Designing a minibinder against chloramphenicol acetyltransferase 2

This site on chloramphenicol acetyltransferase 2 poses a mixed chemical problem: aromatic and aliphatic side chains lie beside charged groups and loops with accessible backbone. A binder has to cover the greasy parts while compensating any polar group that it takes out of water.

Target sequence: MPYPATQVDLQQWPRAQHFAFFKDFQQPYFNVCVRLDARLLFAYCQAQALSFFSAYIYLVHKSAQQYWPMGLRIVDDQPVHYQQVTMSVVQLAEDDSFRFSYLDDTPCYTTYAQRMREEKARAACEPLFSEAFAHTEGRADVLHVSVLPWLQFSGFSHATCLGATHGIPKVVLGQYDKVSGCMPLALDVHHALMDGLHSAKYIQVLQEMMHNPSDYL

Starting minibinder, 63 residues: SMPPITDKEFKVLMRVLDRMRDRNGYSDEQAERFVRRLFGRLGDPEGEREVLRRVRAVLAAQR

Predicted complex (target, then binder):
Amino acid sequence: MPYPATQVDLQQWPRAQHFAFFKDFQQPYFNVCVRLDARLLFAYCQAQALSFFSAYIYLVHKSAQQYWPMGLRIVDDQPVHYQQVTMSVVQLAEDDSFRFSYLDDTPCYTTYAQRMREEKARAACEPLFSEAFAHTEGRADVLHVSVLPWLQFSGFSHATCLGATHGIPKVVLGQYDKVSGCMPLALDVHHALMDGLHSAKYIQVLQEMMHNPSDYL
Amino acid sequence: SMPPITDKEFKVLMRVLDRMRDRNGYSDEQAERFVRRLFGRLGDPEGEREVLRRVRAVLAAQR
């Protein structure tokens, strides 16, 4: 059940020529890797007895829906925009297997955190290729997120994917370092849809939310 | 390493791929790219190779 999409007006979109240029590249994704200042978020979660994991996943979700370019996708070789997306989160379970957790946005953090707990329980009990997988994967209105809570990476790259398959962005989050107060983020975006400036502006939106947790959690 | 995909799980994956081909007009090559991206997210190149082998066999039989 995909969210509604809006067609992007190529005559008014400043990146229409960039889209045409990049959409058929064999390796159209580019990567940026930054350190996020998560000290205030971590302290707030500790003080409020909130899950730090659930909190920063929620803020990634909200920021990706707030910054318009992060909703851009390629469907039938055309740019479309999704105001809402479903999160597809890969994380390591206790048995060292990877699981997919799927989350739709909610009006408030409390509801989101409860659904996260329920979804983690579901993912732990079901096979990787479940009905939840079949309901969500293959849709364009998805944001891909991976969490590597044991790595304080300073650079990150994935195996390349030949050709474009919706232009879904990928966010990777690493280990929070209590000494520096930082956690790493890697962002892969489709160059037909976003440039480095758009990536930086998205990260600024996420960083602002992380600096002001009481406004969002 | 990931456990091997079961036959039941493979059928679920093929249902997703078939829907993408029927609904969105995906070519066989685009279906294979989806599998590569999926297993890239999982960090499981052994699983990718095995699943792609099975997917290719199914797609070839459908031609």

Every structure here is computed rather than measured, and each verdict on binding is a prediction drawn from the modeled interface. Each trial makes one mutation in the current lead, the best design so far. Target residues are always marked as such, and all others belong to the binder.

1. Q: What does L13->W in helix 1 do? A: Computed binding goes down sharply, and L13 stays. The leucine rests against target F133, whereas the tryptophan variant cannot be placed on the target with confidence. The indole is probably too bulky for this spot, though there is no reliable structure to confirm a clash.

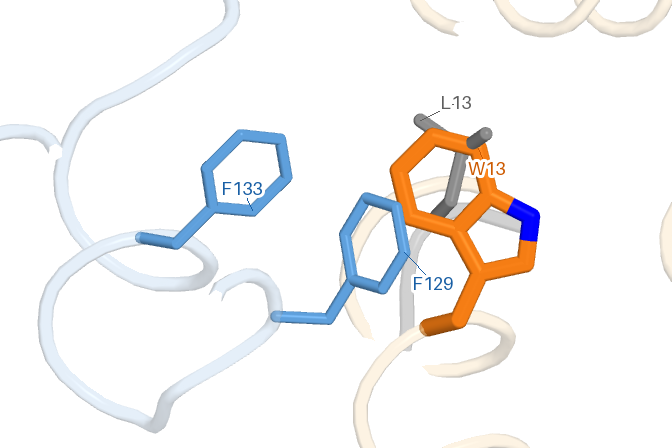
L13->W near target F129 and F133, with the old side chain in gray, the new one in orange and target residues in blue. Each close-up shows one of several predicted models, with close polar atoms joined by dashes; a bond that most other predictions lack is treated as absent in the text.

2. Q: How does R33->N in helix 2 fare? A: It scores above the starting design and becomes the current lead. Arginine lies against target L162 and G163, while asparagine hydrogen bonds to the backbone of target L162. Elsewhere, L13 gains contact with target F129, Y26 stops packing against target H166, and R37 loses its bond to the backbone of target I168. A short, neutral amide may suit this loop better than a long cation.

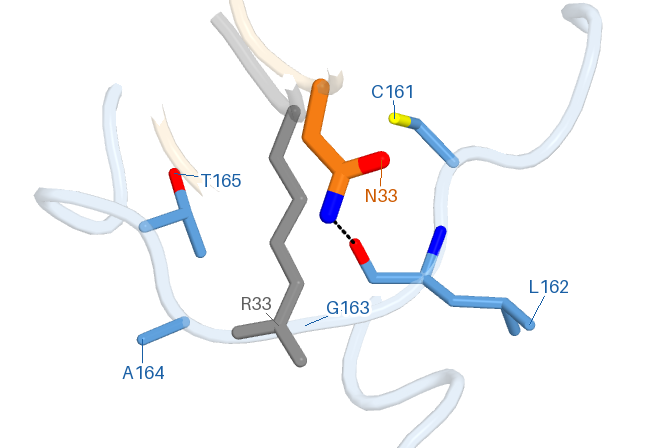
R33->N beside the target stretch from C161 to T165.

3. Q: What follows from M20->Q in helix 1? A: Computed binding is essentially unchanged, so the current lead keeps methionine. Both side chains touch target G138. Glutamine adds a hydrogen bond to that residue's backbone, and N33 settles against target L162. The new bond may only repay the cost of stripping water from the amide.

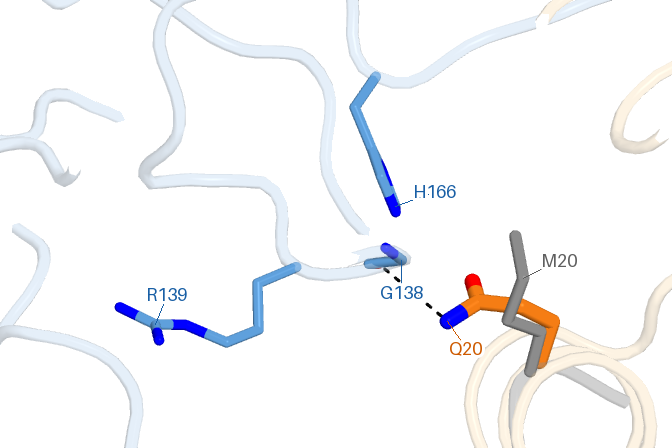
M20->Q with target G138, R139 and H166.

4. Q: What is the effect of R19->Y in helix 1? A: It is predicted to weaken binding and is dropped. Arginine hydrogen bonds to the backbone of target A134 and E137. Tyrosine finds no lasting partner, and L13 loses contact with target F129. A rigid ring presumably cannot reach backbone carbonyls as the flexible arginine does.

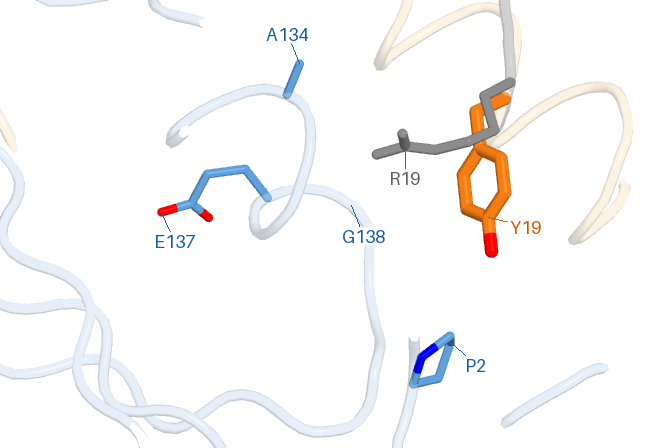
R19->Y with target P2, A134, E137 and G138.

5. Q: How does I5->P, in the loop before helix 1, compare? A: Computed binding goes up, and the mutation is carried forward. Proline sits against target F129, as isoleucine does. R41 gains a hydrogen bond to target H144, while E9 loses its bonds to the backbone of target L128 and F129. This exchange does not clearly explain the gain, but proline may stiffen the loop in a useful shape.

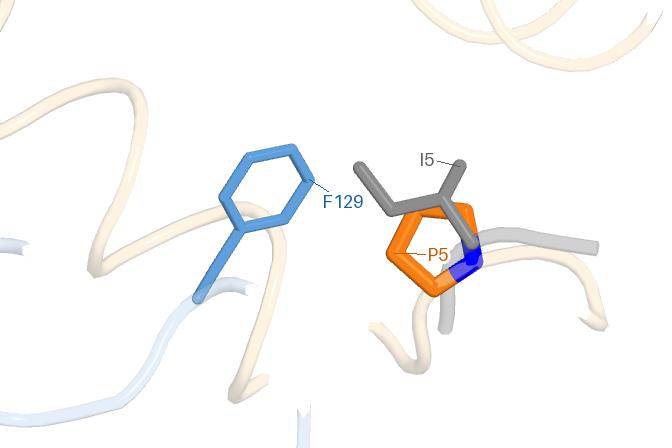
I5->P beside target F129.

6. Q: What happens with F39->W in helix 2? A: The variant scores far below the current lead, so F39 remains. Phenylalanine contacts target L128 and F129, and tryptophan keeps only the latter. L13 also parts from target F129 and L42 from target L128, although E9 regains its bond to the backbone of target L128. The larger ring seems to unsettle the surrounding hydrophobic cluster.

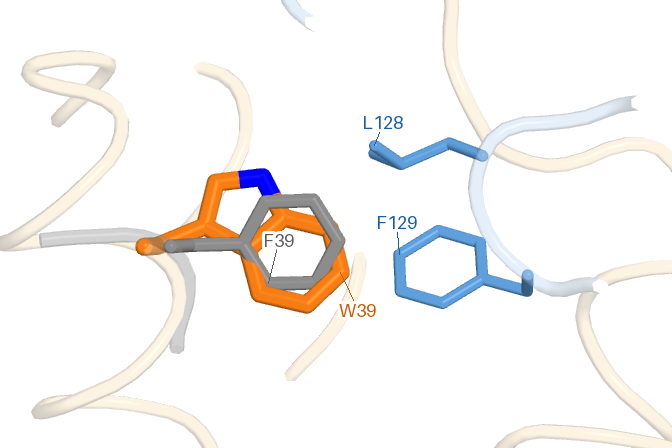
F39->W with target L128 and F129.

7. Q: Where does Q30->M in helix 2 rank? A: It scores about level with the current lead and is not kept. Glutamine only grazes target A164, while methionine packs against it. F34 gains contact with target F133, and R37 bonds to the backbone of target C161 and G163, but Y26 loses its hydrogen bond to target H166. The added contacts bring no net predicted benefit.

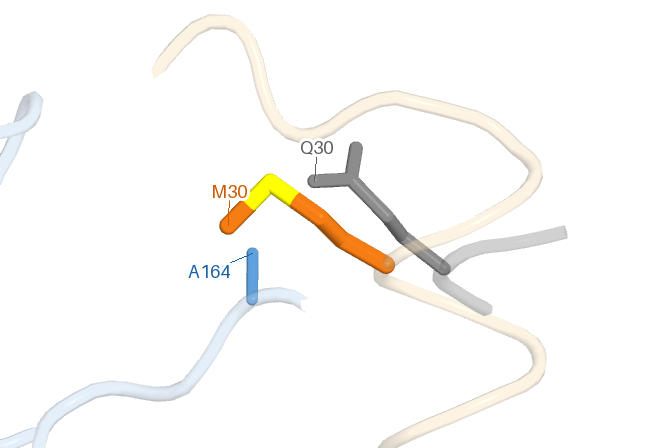
Q30->M beside target A164.

8. Q: What does M2->S, in the N-terminal loop, change? A: Predicted binding holds about steady, and M2 stays. Methionine leans on target L128, whereas serine merely brushes target S97. Packing from so near the chain end probably contributes little, perhaps because the tail is mobile.

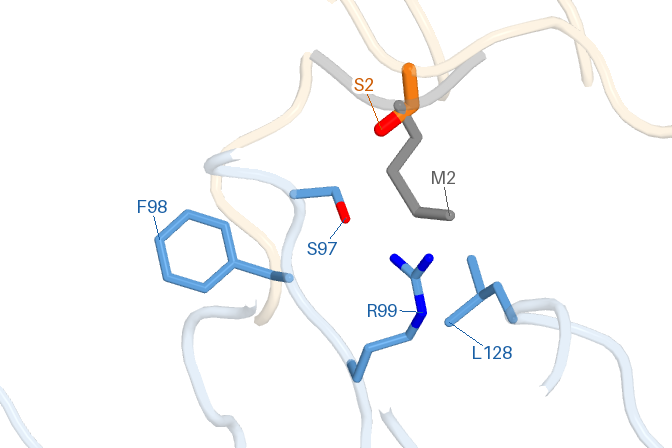
M2->S with target S97, F98, R99 and L128.

9. Q: How does the design respond to R15->N in helix 1? A: The mutation is expected to hurt binding and is set aside. Arginine forms a salt bridge with target E131, while asparagine makes no consistent contact. It appears to lack both the reach and the charge that this carboxylate calls for.

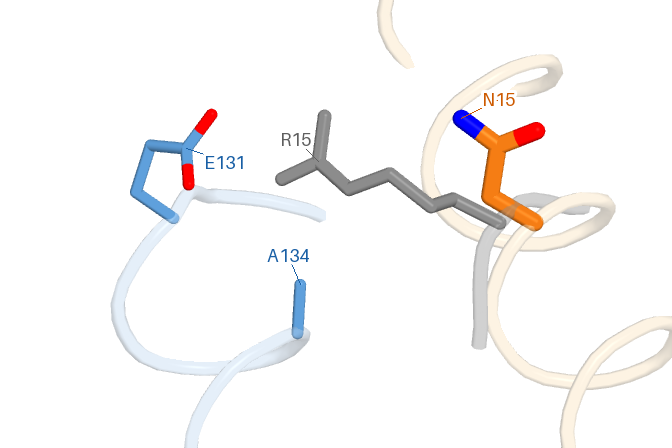
R15->N with target E131 and A134.

10. Q: What comes of R19->E in helix 1? A: Computed binding goes down, and R19 is retained. The hydrogen bonds to the backbone of target A134 and E137 disappear, with no steady contact in their place. A carboxylate cannot donate to carbonyl oxygens. Together with the tyrosine result, this suggests a need for a long, flexible donor.

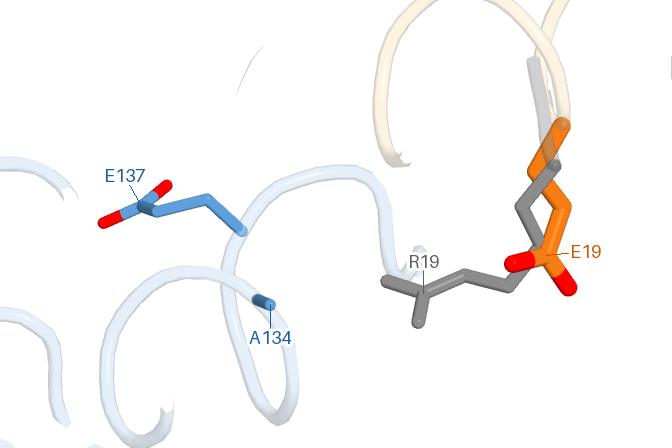
R19->E with target A134 and E137.

11. Q: What does the charge reversal K8->E in helix 1 do? A: It makes no appreciable difference to computed binding, and the current lead stands. Neither lysine nor glutamate holds a contact with the target, which likely explains why either charge is tolerated.

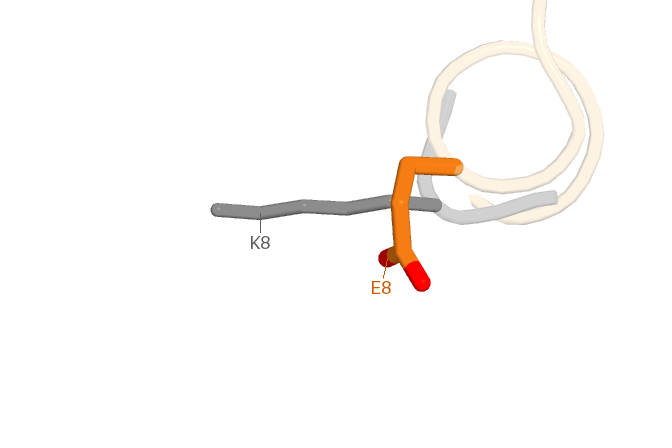
K8->E, with no target residue close enough to be drawn.

12. Q: How does M20->L in helix 1 turn out? A: It is predicted to strengthen binding and joins the current lead. Leucine covers target G138 as methionine does, and Y26 loses its hydrogen bond to target H166, so the contacts do not explain the gain. Leucine is less flexible than methionine or glutamine and may give up less freedom on binding.

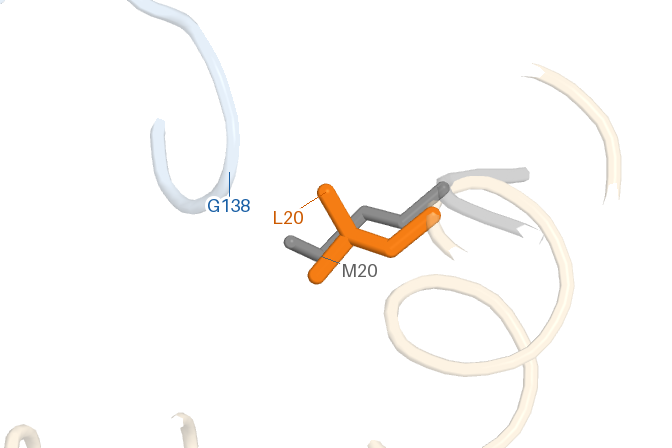
M20->L beside target G138.

13. Q: What does L13->W do now that P5, L20 and N33 are in place? A: It scores far below the current lead and is again rejected. Here the helix 1 leucine nestles against target F129 and F133, and tryptophan once more leaves the binder without a reliable placement. The same result in both backgrounds points to a local limit on size.

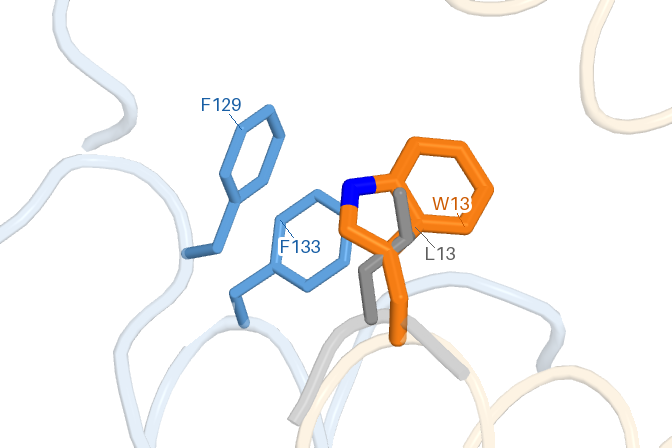
L13->W with target F129 and F133.

14. Q: What is the result of V16->H in helix 1? A: Computed binding goes down steeply, so valine stays. Histidine keeps valine's packing against target F133 and A134 and adds hydrogen bonds to the backbone of target A134 and E137, while F34 gains contact with target F133. However, R19 loses its bond to target A134, and L20 leaves target G138. The larger, polar ring may compete with R19 and displace its neighbors.

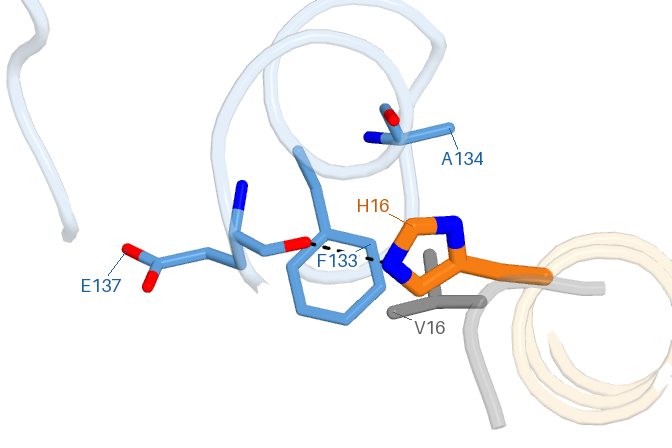
V16->H with target F133, A134 and E137.

15. Q: How does R37->D in helix 2 fare? A: It is expected to help binding and is kept. Arginine lies against target C161, whereas aspartate forms a salt bridge with target K170. Y26 again packs against target H166. R41 now sits near the like charge of target K170, a repulsion that the aspartate may soften.

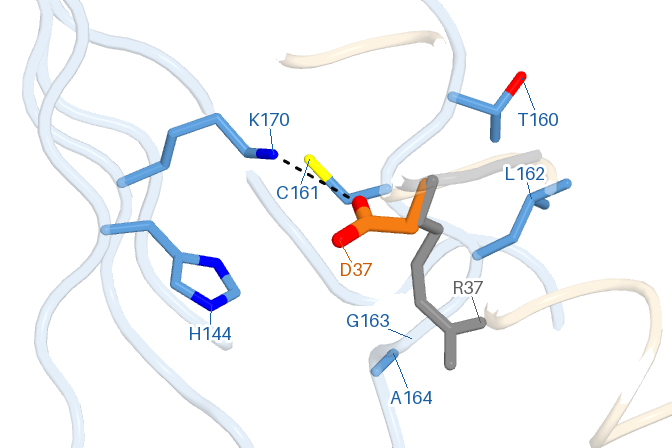
R37->D with target H144, K170 and the stretch from T160 to A164.

The best design overall carries I5->P/M20->L/R33->N/R37->D. It scores far above the starting design, and its interface is predicted with confidence.

Final sequence: SMPPPTDKEFKVLMRVLDRLRDRNGYSDEQAENFVRDLFGRLGDPEGEREVLRRVRAVLAAQR

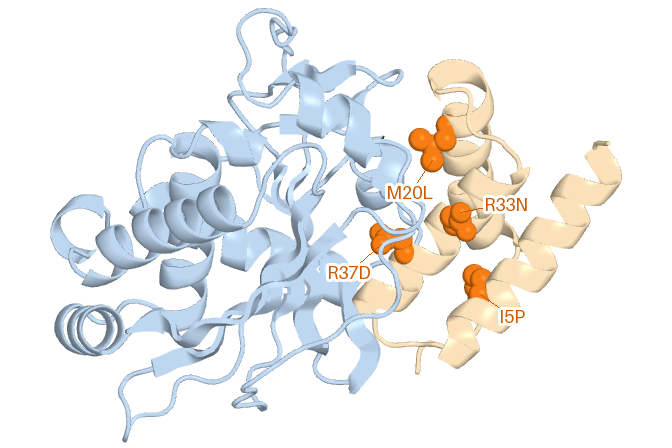
The whole final complex, with the target in pale blue, the binder in pale orange and side chains that differ from the start as orange spheres.

Against this target, the predictions favor a closely fitted hydrophobic core over target F100, L128, F129 and F133. Leucine at binder position 13, a small nonpolar residue at 16 and phenylalanine at 39 appear central. V12, L38 and L42 complete that core in the model, though no trial tests them. Around it, proline is favored at 5 and leucine at 20.

Among polar residues, the predictions favor arginine at 15 for target E131, arginine at 19 for the backbone of target A134 and E137, and aspartate at 37 for target K170. Asparagine is preferred to arginine at 33, although its backbone bond does not persist in the final model. R41, also untested, links target S88, E137 and H144. Positions 2, 8 and 30 are indifferent to the mutations tried.

The changes to avoid are tryptophan at 13 or 39, histidine at 16, and replacements at 15 or 19 that give up arginine's polar contacts. Extra hydrogen bonds do not by themselves raise computed binding, particularly when neighboring contacts are lost in exchange.